Researcher: The target is the preprotein translocase subunit TatB from Actinomycetes, possibly just one domain of it: MTFPDEVLDCRGQRCPLPVIAAARRLPELPVGSVVRVLADDPAAAVDIPAWCRMRGQEFLGTVTGADGPGYDVRRRH

The starting binder is this nanobody: EVQVVESGGGLVQPGGSLRLSCAASGFTFSDEILFFGWYRQAPGNQHERVAIIFGDGEPHYPDSVKGRFTISRDNAKNTGYLQMNSLKSEDTAVYYCATFYLTSDGEYDDYWGQGTQVTVSS

Co-folded model of the target and the binder:
């Protein structure tokens, strides 16, 4: 089970805004940090892993809890 | 000044085709862009994304247009495209191209065109 170092609440935002929020915040955290992006737009399930592949970050997976879908990403560089 | 301008909209009958263009100026369609996408909005509805391409990666489409719409770009012409085939009345909307990038400084920028009307009507 992965525990995020930070949660970005992007619920109510349309894609690609949740990806942009992750892209802005992740470089501000130490390498190895995990961010959970909360997003209810179903396109986030496509956008977030694709962004990770494009930028060489690590997509850890989807976590569903009381706040809906969360997308965990780890800064690799 | 950075901008994108859509063109190619118009009136077409069901089953027809249109090709939309997204001409960019002030930046290059290249690996500077995180995403290039097409969005549409019909009156009273929210924006719907109909195509996206990540950097030079594979395009993605929602089921509503998959198999009918094709996103592409021509970097030599600094232009993106949306080929729309087998058009249906529910495709009637204003279509916007959008580009999104994150600078090396961590600054986010997005650029949306003014939109081009596509009307599918018998």
């Amino acid at each position: 089970m992965t525990f995020p170092d930070e949660v970005l609440d992007c619920r109510g935002q349309r894609c690609p805004l949740p990806v942009i929020a992750a892209a802005r915040r992740l470089p501000e955290l130490p390498v190895g940090s995990v961010v959970r992006v909360l997003a209810d737009d179903p396109a986030a399930a496509v956008d977030i892993p694709a962004w990770c592949r494009m930028r060489g970050q690590e997509f850890l997976g989807t976590v569903t809890g009381a706040d809906g879908p969360g997308y965990d990403v780890r800064r690799r560089h | 000044e950075v901008q994108v301008v859509e063109s190619g909209g118009g009136l077409v009958q069901p089953g027809g085709s249109l090709r939309l263009s997204c001409a960019a100026s002030g930046f290059t369609f290249s690996d500077e862009i995180l995403f290039f996408g097409w969005y549409r909005q019909a009156p009273g509805n929210q924006h719907e994304r109909v195509a996206i391409i990540f950097g030079d990666g594979e395009p993605h489409y929602p089921d509503s247009v998959k198999g009918r719409f094709t996103i592409s770009r021509d970097n030599a012409k600094n232009t993106g495209y949306l080929q729309m085939n087998s058009l249906k009345s529910e495709d009637t909307a204003v279509y916007y191209c959008a580009t999104f990038y994150l600078t090396s400084d961590g600054e986010y920028d997005d650029y949306w065109g003014q939109g081009t009307q596509v009307t599918v009507s018998s």

How does it sit on the target?

Modeller: It has no reliably predicted placement. All structures and binding effects here come from computation rather than measurement. Residues are numbered sequentially along each chain, not by an antibody scheme. Each step is compared with the template, the best design so far.

Researcher: What is the predicted effect of L34E, in CDR1, on binding?

Modeller: Improvement, and a large one. The binder now has a defined pose, where E34 forms a salt bridge with target R55, hydrogen-bonds to target W51 and rests against target M54. A carboxylate probably anchors these polar partners as leucine cannot. This becomes the template.

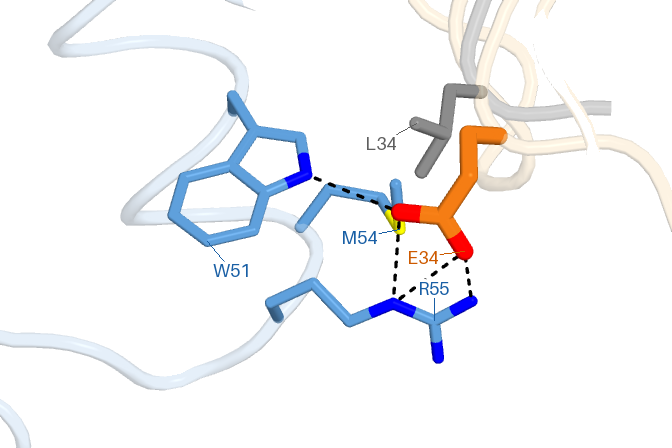
L34E beside target W51, M54 and R55, with the old side chain gray, the new one orange and target residues blue. Here and below, any dashes link polar atoms that lie close in one sampled model; the discussion ignores those that don't recur across predictions.

Researcher: Does E58P, in CDR2, sacrifice binding strength?

Modeller: No, predicted strength is preserved. Neither glutamate nor proline touches the target consistently, which may explain the tolerance. The template stays.

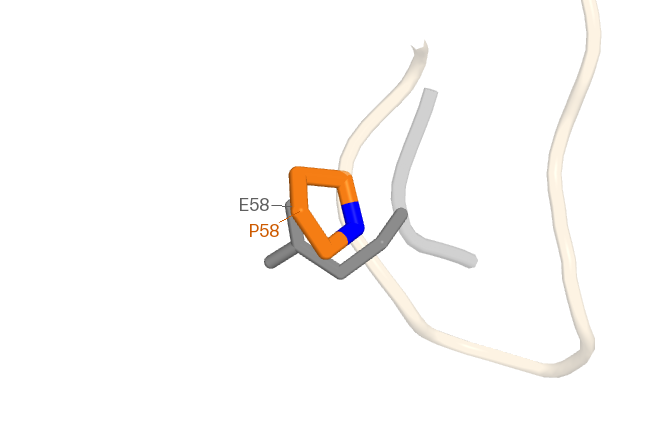
E58P, with no target residue near enough to draw.

Researcher: If we introduce D110L in CDR3, should the binder improve?

Modeller: Yes, improvement is expected. Aspartate touches target I20 and forms a salt bridge with R24. Leucine gives up the bridge but covers both P16 and I20, so this nonpolar target patch seems to suit a hydrocarbon side chain. The template takes L110.

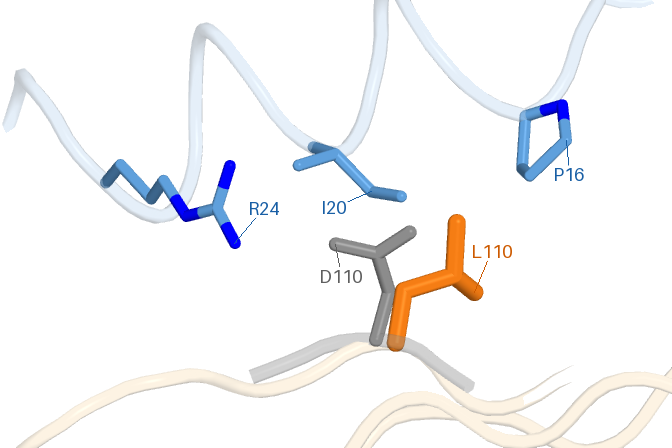
D110L with target P16, I20 and R24.

Researcher: Is the effect of F35L, in CDR1, on affinity positive, negative or null?

Modeller: Negative, by prediction. Phenylalanine lies against target P16, V19 and I20, which the smaller leucine only grazes. Binder E34 gains packing against target W51, apparently too little to compensate. F35 stays.

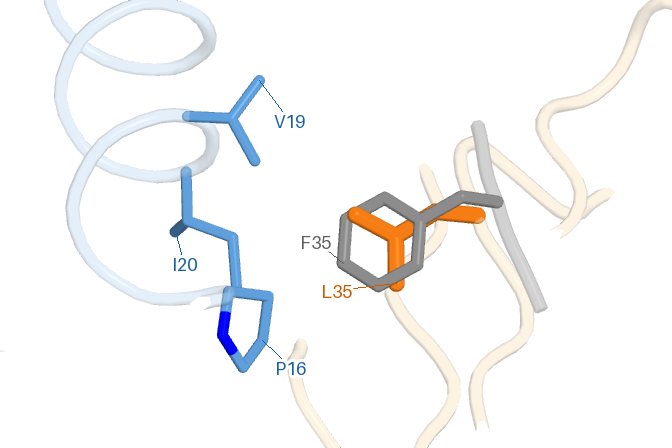
F35L with target P16, V19 and I20.

Researcher: Does E34S+I52L+D56N+Y108F leave binding intact?

Modeller: No, it severely impairs modelled binding, and the pose becomes uncertain. In the template, CDR2 residues I52 and D56 touch target D47 and M54 respectively, and Y108 in CDR3 holds target R24. Serine cannot reproduce the salt bridge of binder E34, a plausible cause, though the changes are not separated. None is kept.

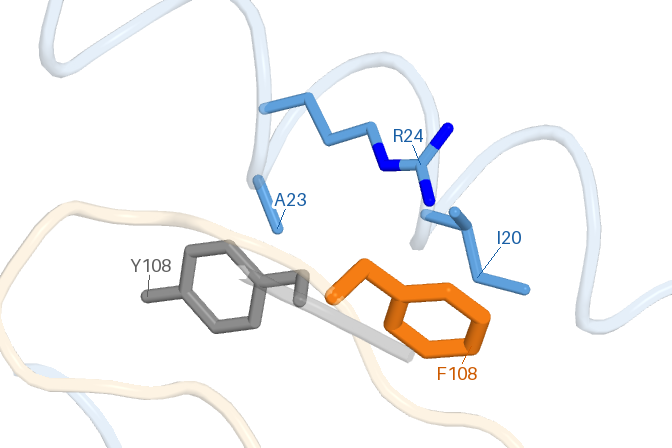
Y108F with target I20, A23 and R24.

Researcher: Is the E34D variant a stronger binder than the template?

Modeller: No, it is predicted to be equivalent. The shorter acid still bonds to target W51 and R55, suggesting that the carboxylate matters more than its reach. Binder Y108 gains a hydrogen bond to target R55, while binder D56, H60 and F100 each lose some packing. E34 stays.

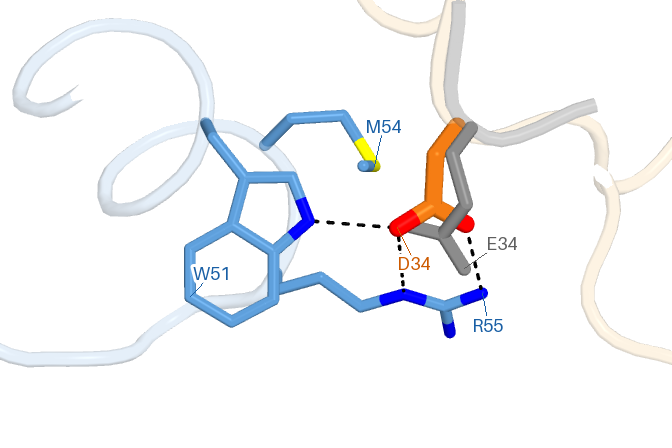
E34D with target W51, M54 and R55.

Researcher: How would you sum up the predicted binding consequence of I33Q+E34I+D56V+H60D?

Modeller: Decline, a steep one. In CDR1, Q33 comes against target R55, but I34 loses the bonds to target W51 and R55. In CDR2, V56 leaves target M54, and D60 loses target A50 while bringing negative charge near target D47. Lost anchoring and repulsion may both contribute. The template stands.

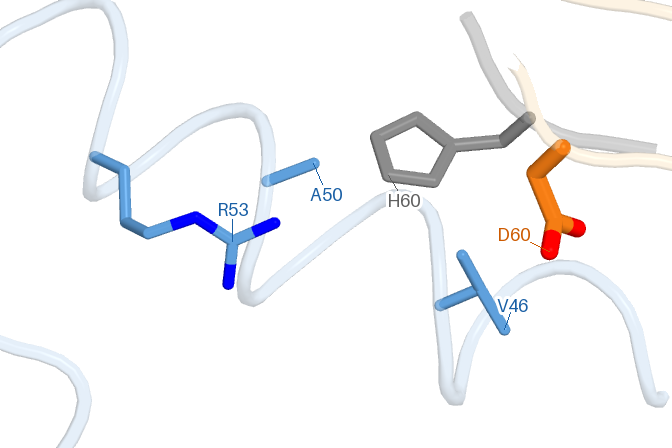
H60D with target V46, A50 and R53.

Researcher: Does H60W cost binding strength?

Modeller: Yes, a great deal in the prediction. Histidine fits against V46 and A50 on a target helix, whereas with tryptophan no dependable pose emerges. The double ring may be too bulky. H60 stays.

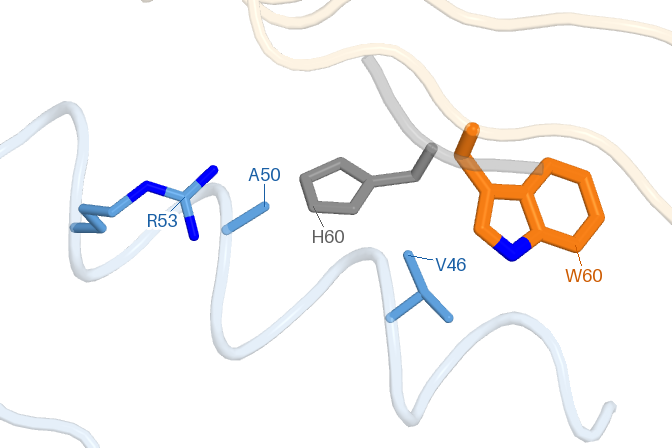
H60W with target V46, A50 and R53.

Researcher: Should we expect E58P+Y101V+L102R+D109E to improve the binder?

Modeller: Yes, expect improvement. In CDR3, D109 only brushes target R24, while E109 forms a salt bridge with it. The other three positions make no lasting contact before or after. Binder F54 gains packing on target V19 and binder Y108 a hydrogen bond to target R55, while binder D56 and F100 lose some packing. No single change can take the credit, and all four enter the template.

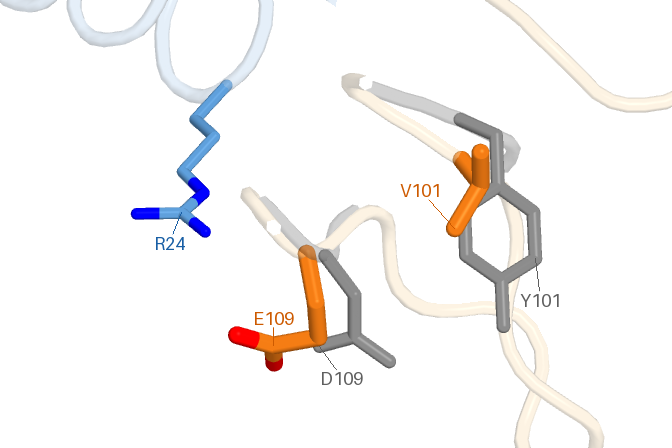
D109E and Y101V with target R24.

Researcher: Is E107D, in CDR3, positive, negative or null for affinity?

Modeller: Null, as computed. Neither acid engages the target steadily. Binder R102 comes near the like-charged target R55, with no evident penalty. E107 stays.

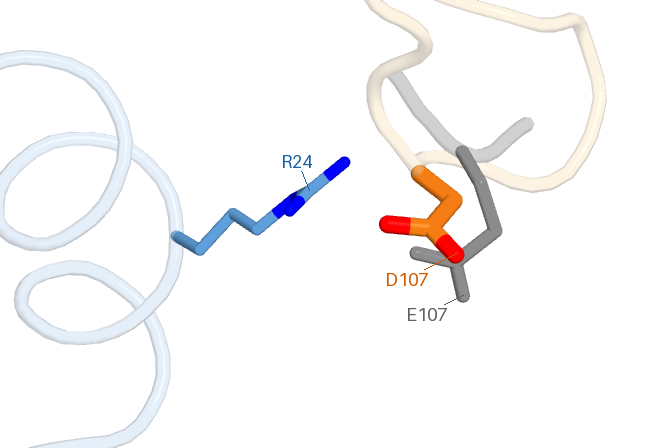
E107D with target R24.

Researcher: Does binding survive the reversal E109D?

Modeller: Yes, predicted binding is essentially untouched. In this template aspartate also forms the salt bridge with target R24, so glutamate's extra length alone is unlikely to explain the earlier gain. The template keeps E109.

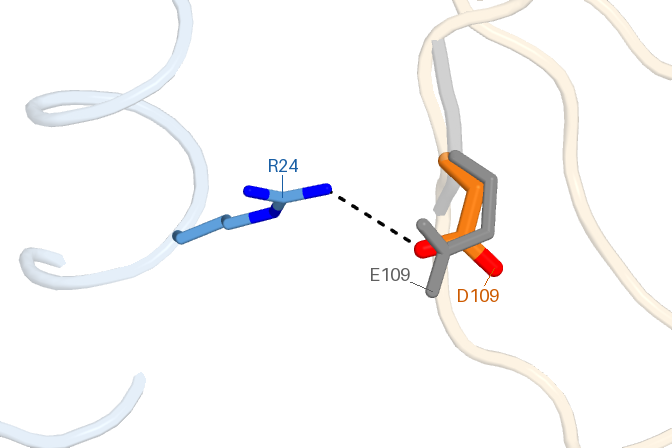
E109D with target R24.

Researcher: Does E34Q+H60Y+F100M+Y108R bind more strongly than the template?

Modeller: No, it is predicted to be far weaker, with no settled pose. The changes remove the charge that pairs with target R55, alter the ring against target V46 and A50, and replace two CDR3 aromatics that contact target R24. Any of these could contribute, and none is kept.

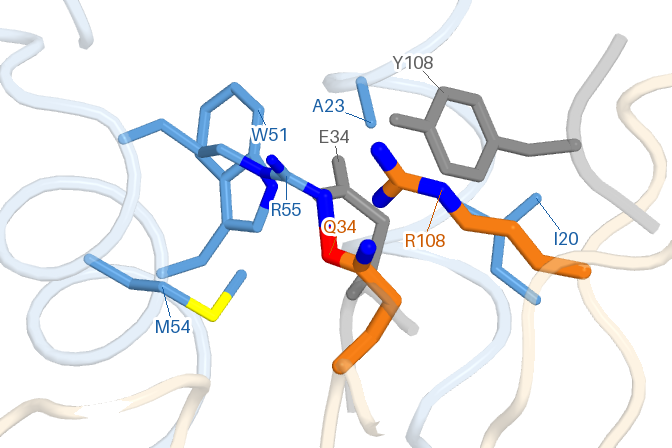
E34Q and Y108R with target I20, A23, W51, M54 and R55.

Researcher: What does F100Q do to predicted binding?

Modeller: Decline, and a large one. This CDR3 phenylalanine spans target I20 and R24, while glutamine retains only I20. A broad nonpolar ring probably covers the isoleucine and the arginine's carbon chain better than an amide can. F100 stays.

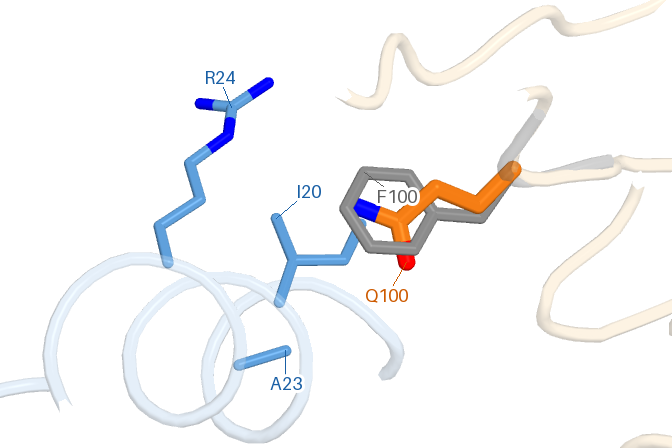
F100Q with target I20, A23 and R24.

Researcher: Does I33F+H60Y+R102L+E107D sacrifice strength?

Modeller: No, modelled strength holds. Y60 keeps histidine's contacts with target V46 and A50 and adds a hydrogen bond to target R53. The other positions stay out of steady contact. A single aromatic ring seems acceptable at binder position 60, at least in this combination, but the template is unchanged.

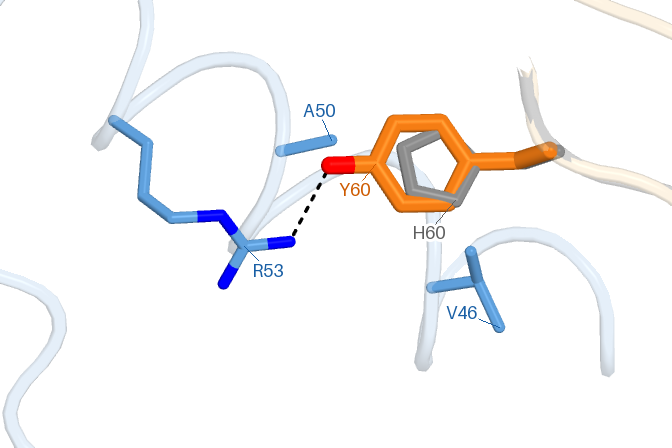
H60Y with target V46, A50 and R53.

Researcher: If we introduce E34R+F35Y+F54M+F100L, should binding improve?

Modeller: No, expect a sharp decline, with no trustworthy placement. Arginine puts positive charge where the template pairs with target R55. Three packing phenylalanines also change, including F54 in CDR2, which nestles among target V19, D47, A50, W51 and M54. Repulsion and poorer packing are both plausible. The template stays.

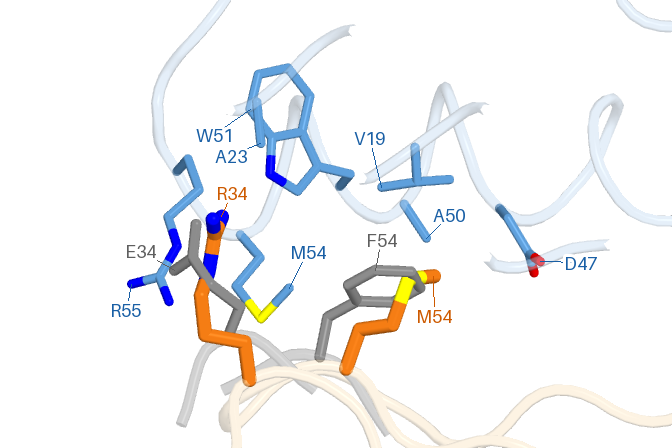
F54M and E34R with target V19, A23, D47, A50, W51, M54 and R55.

Researcher: Which way, if any, does Y108I move affinity?

Modeller: The predicted effect is negative. Isoleucine keeps the backbone hydrogen bond to target R24 but has no hydroxyl to bond with target R55, which probably explains the loss. Y108 stays.

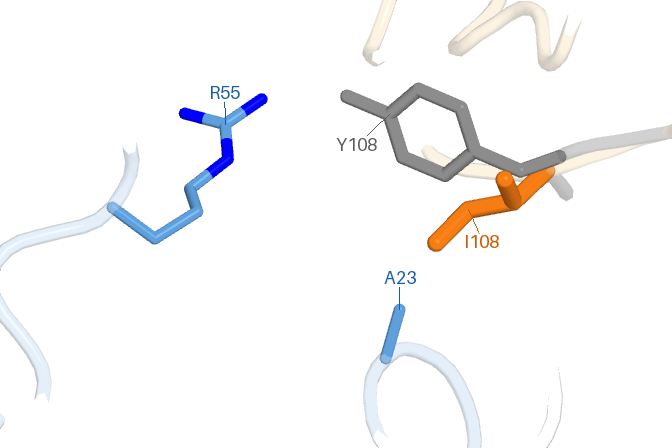
Y108I with target A23 and R55.

Researcher: Does H60D+V101L+R102I+E109P leave binding intact?

Modeller: No, computed binding is badly impaired. D60 loses target A50 and hardly reaches V46, and P109 cannot form the salt bridge with target R24. Binder positions 101 and 102 still lack steady contacts. Binder I52 also loses target D47 and binder Y108 its bond to target R55, though binder Y39 gains target C15. The damage may be shared, and nothing is kept.

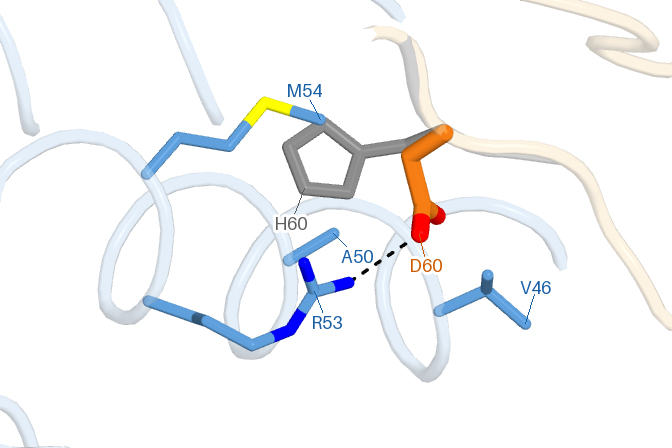
H60D with target V46, A50, R53 and M54, the old binder laid onto the new pose.

Researcher: Is I33F+P58S+V101Y+R102L stronger than the template?

Modeller: No, it is predicted to be much weaker. S58 gains a hydrogen bond to target R53, L102 skims target R55, and binder positions 33 and 101 still make no stable contact. Elsewhere, binder F54 loses target V19, while binder F100 and Y108 trade some contacts for others. The changed residues' own contacts do not explain the drop; altered loop shape might. The template stands.

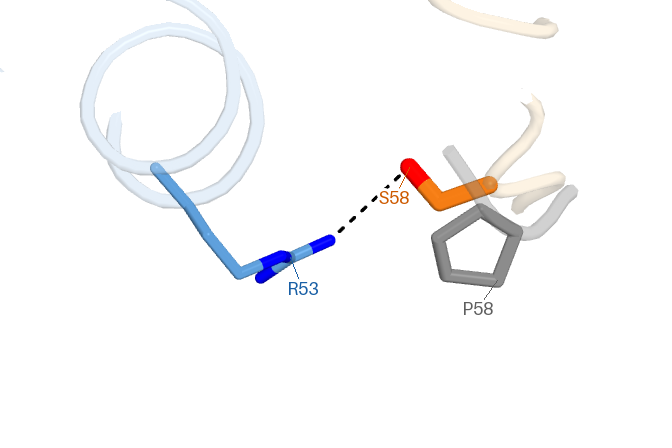
P58S with target R53.

Researcher: What verdict describes the predicted result of L110F?

Modeller: Decline, by a wide margin. Phenylalanine touches target P16 and I20 as leucine does, but its neighbours shift. Binder W112 loses target P16, binder F100 moves from target R24 to A23, and binder Y108 loses its bond to target R55, although binder Y39 gains target C15. The larger ring may crowd the interface. L110 stays.

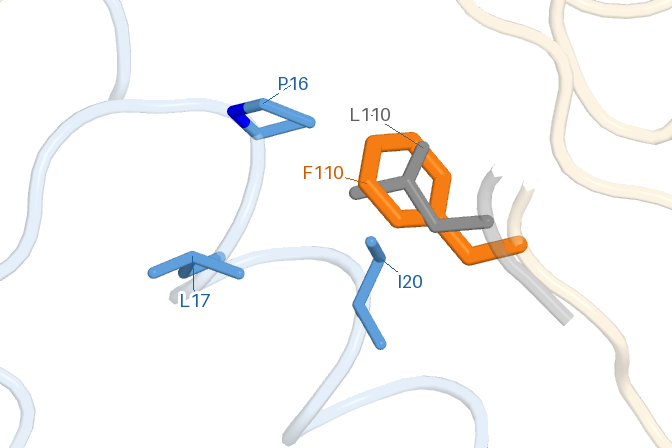
L110F with target P16, L17 and I20.

Researcher: Which design is best overall?

Modeller: The template carrying L34E+E58P+Y101V+L102R+D109E+D110L: EVQVVESGGGLVQPGGSLRLSCAASGFTFSDEIEFFGWYRQAPGNQHERVAIIFGDGPPHYPDSVKGRFTISRDNAKNTGYLQMNSLKSEDTAVYYCATFVRTSDGEYELYWGQGTQVTVSS

It is predicted to bind far better than the starting design, with moderate confidence in the modelled interface.

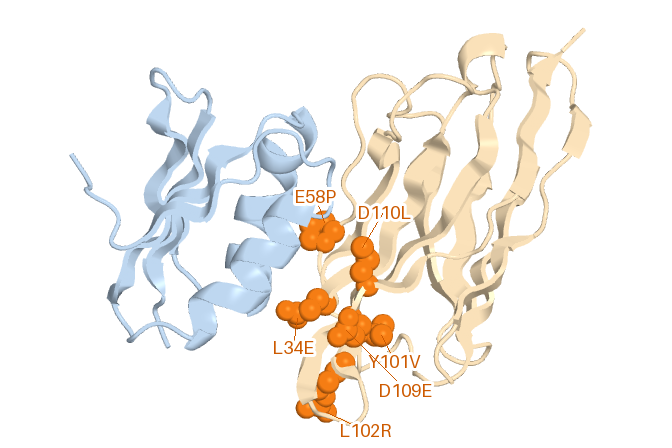
The final complex, with the target pale blue, the binder pale orange and side chains that differ from the start as orange spheres.

Researcher: What does this target want from a binder?

Modeller: The predictions favor an acid at binder position 34, glutamate or aspartate, facing target W51 and R55. They also favor well-fitted nonpolar side chains around target P16 and I20: phenylalanine at binder positions 35 and 100, and leucine at 110. Binder Y108 links target R24 and R55, and either acid at binder position 109 pairs with target R24. Histidine, or apparently tyrosine, suits binder position 60 against target V46 and A50.

Binder I52 and F54 add packing around target D47. The framework contributes too: Y39 and W112 meet target P16, Q46 and H47 meet target R14, and R49 pairs with target D47. No step isolates what these are worth.

The predictions argue against the single binder changes F35L, H60W, F100Q, Y108I and L110F. Every combination that removes the acid at binder position 34 or puts aspartate at 60 also fares badly. Even loop positions without steady contacts deserve care, since changing several together can sharply weaken predicted binding.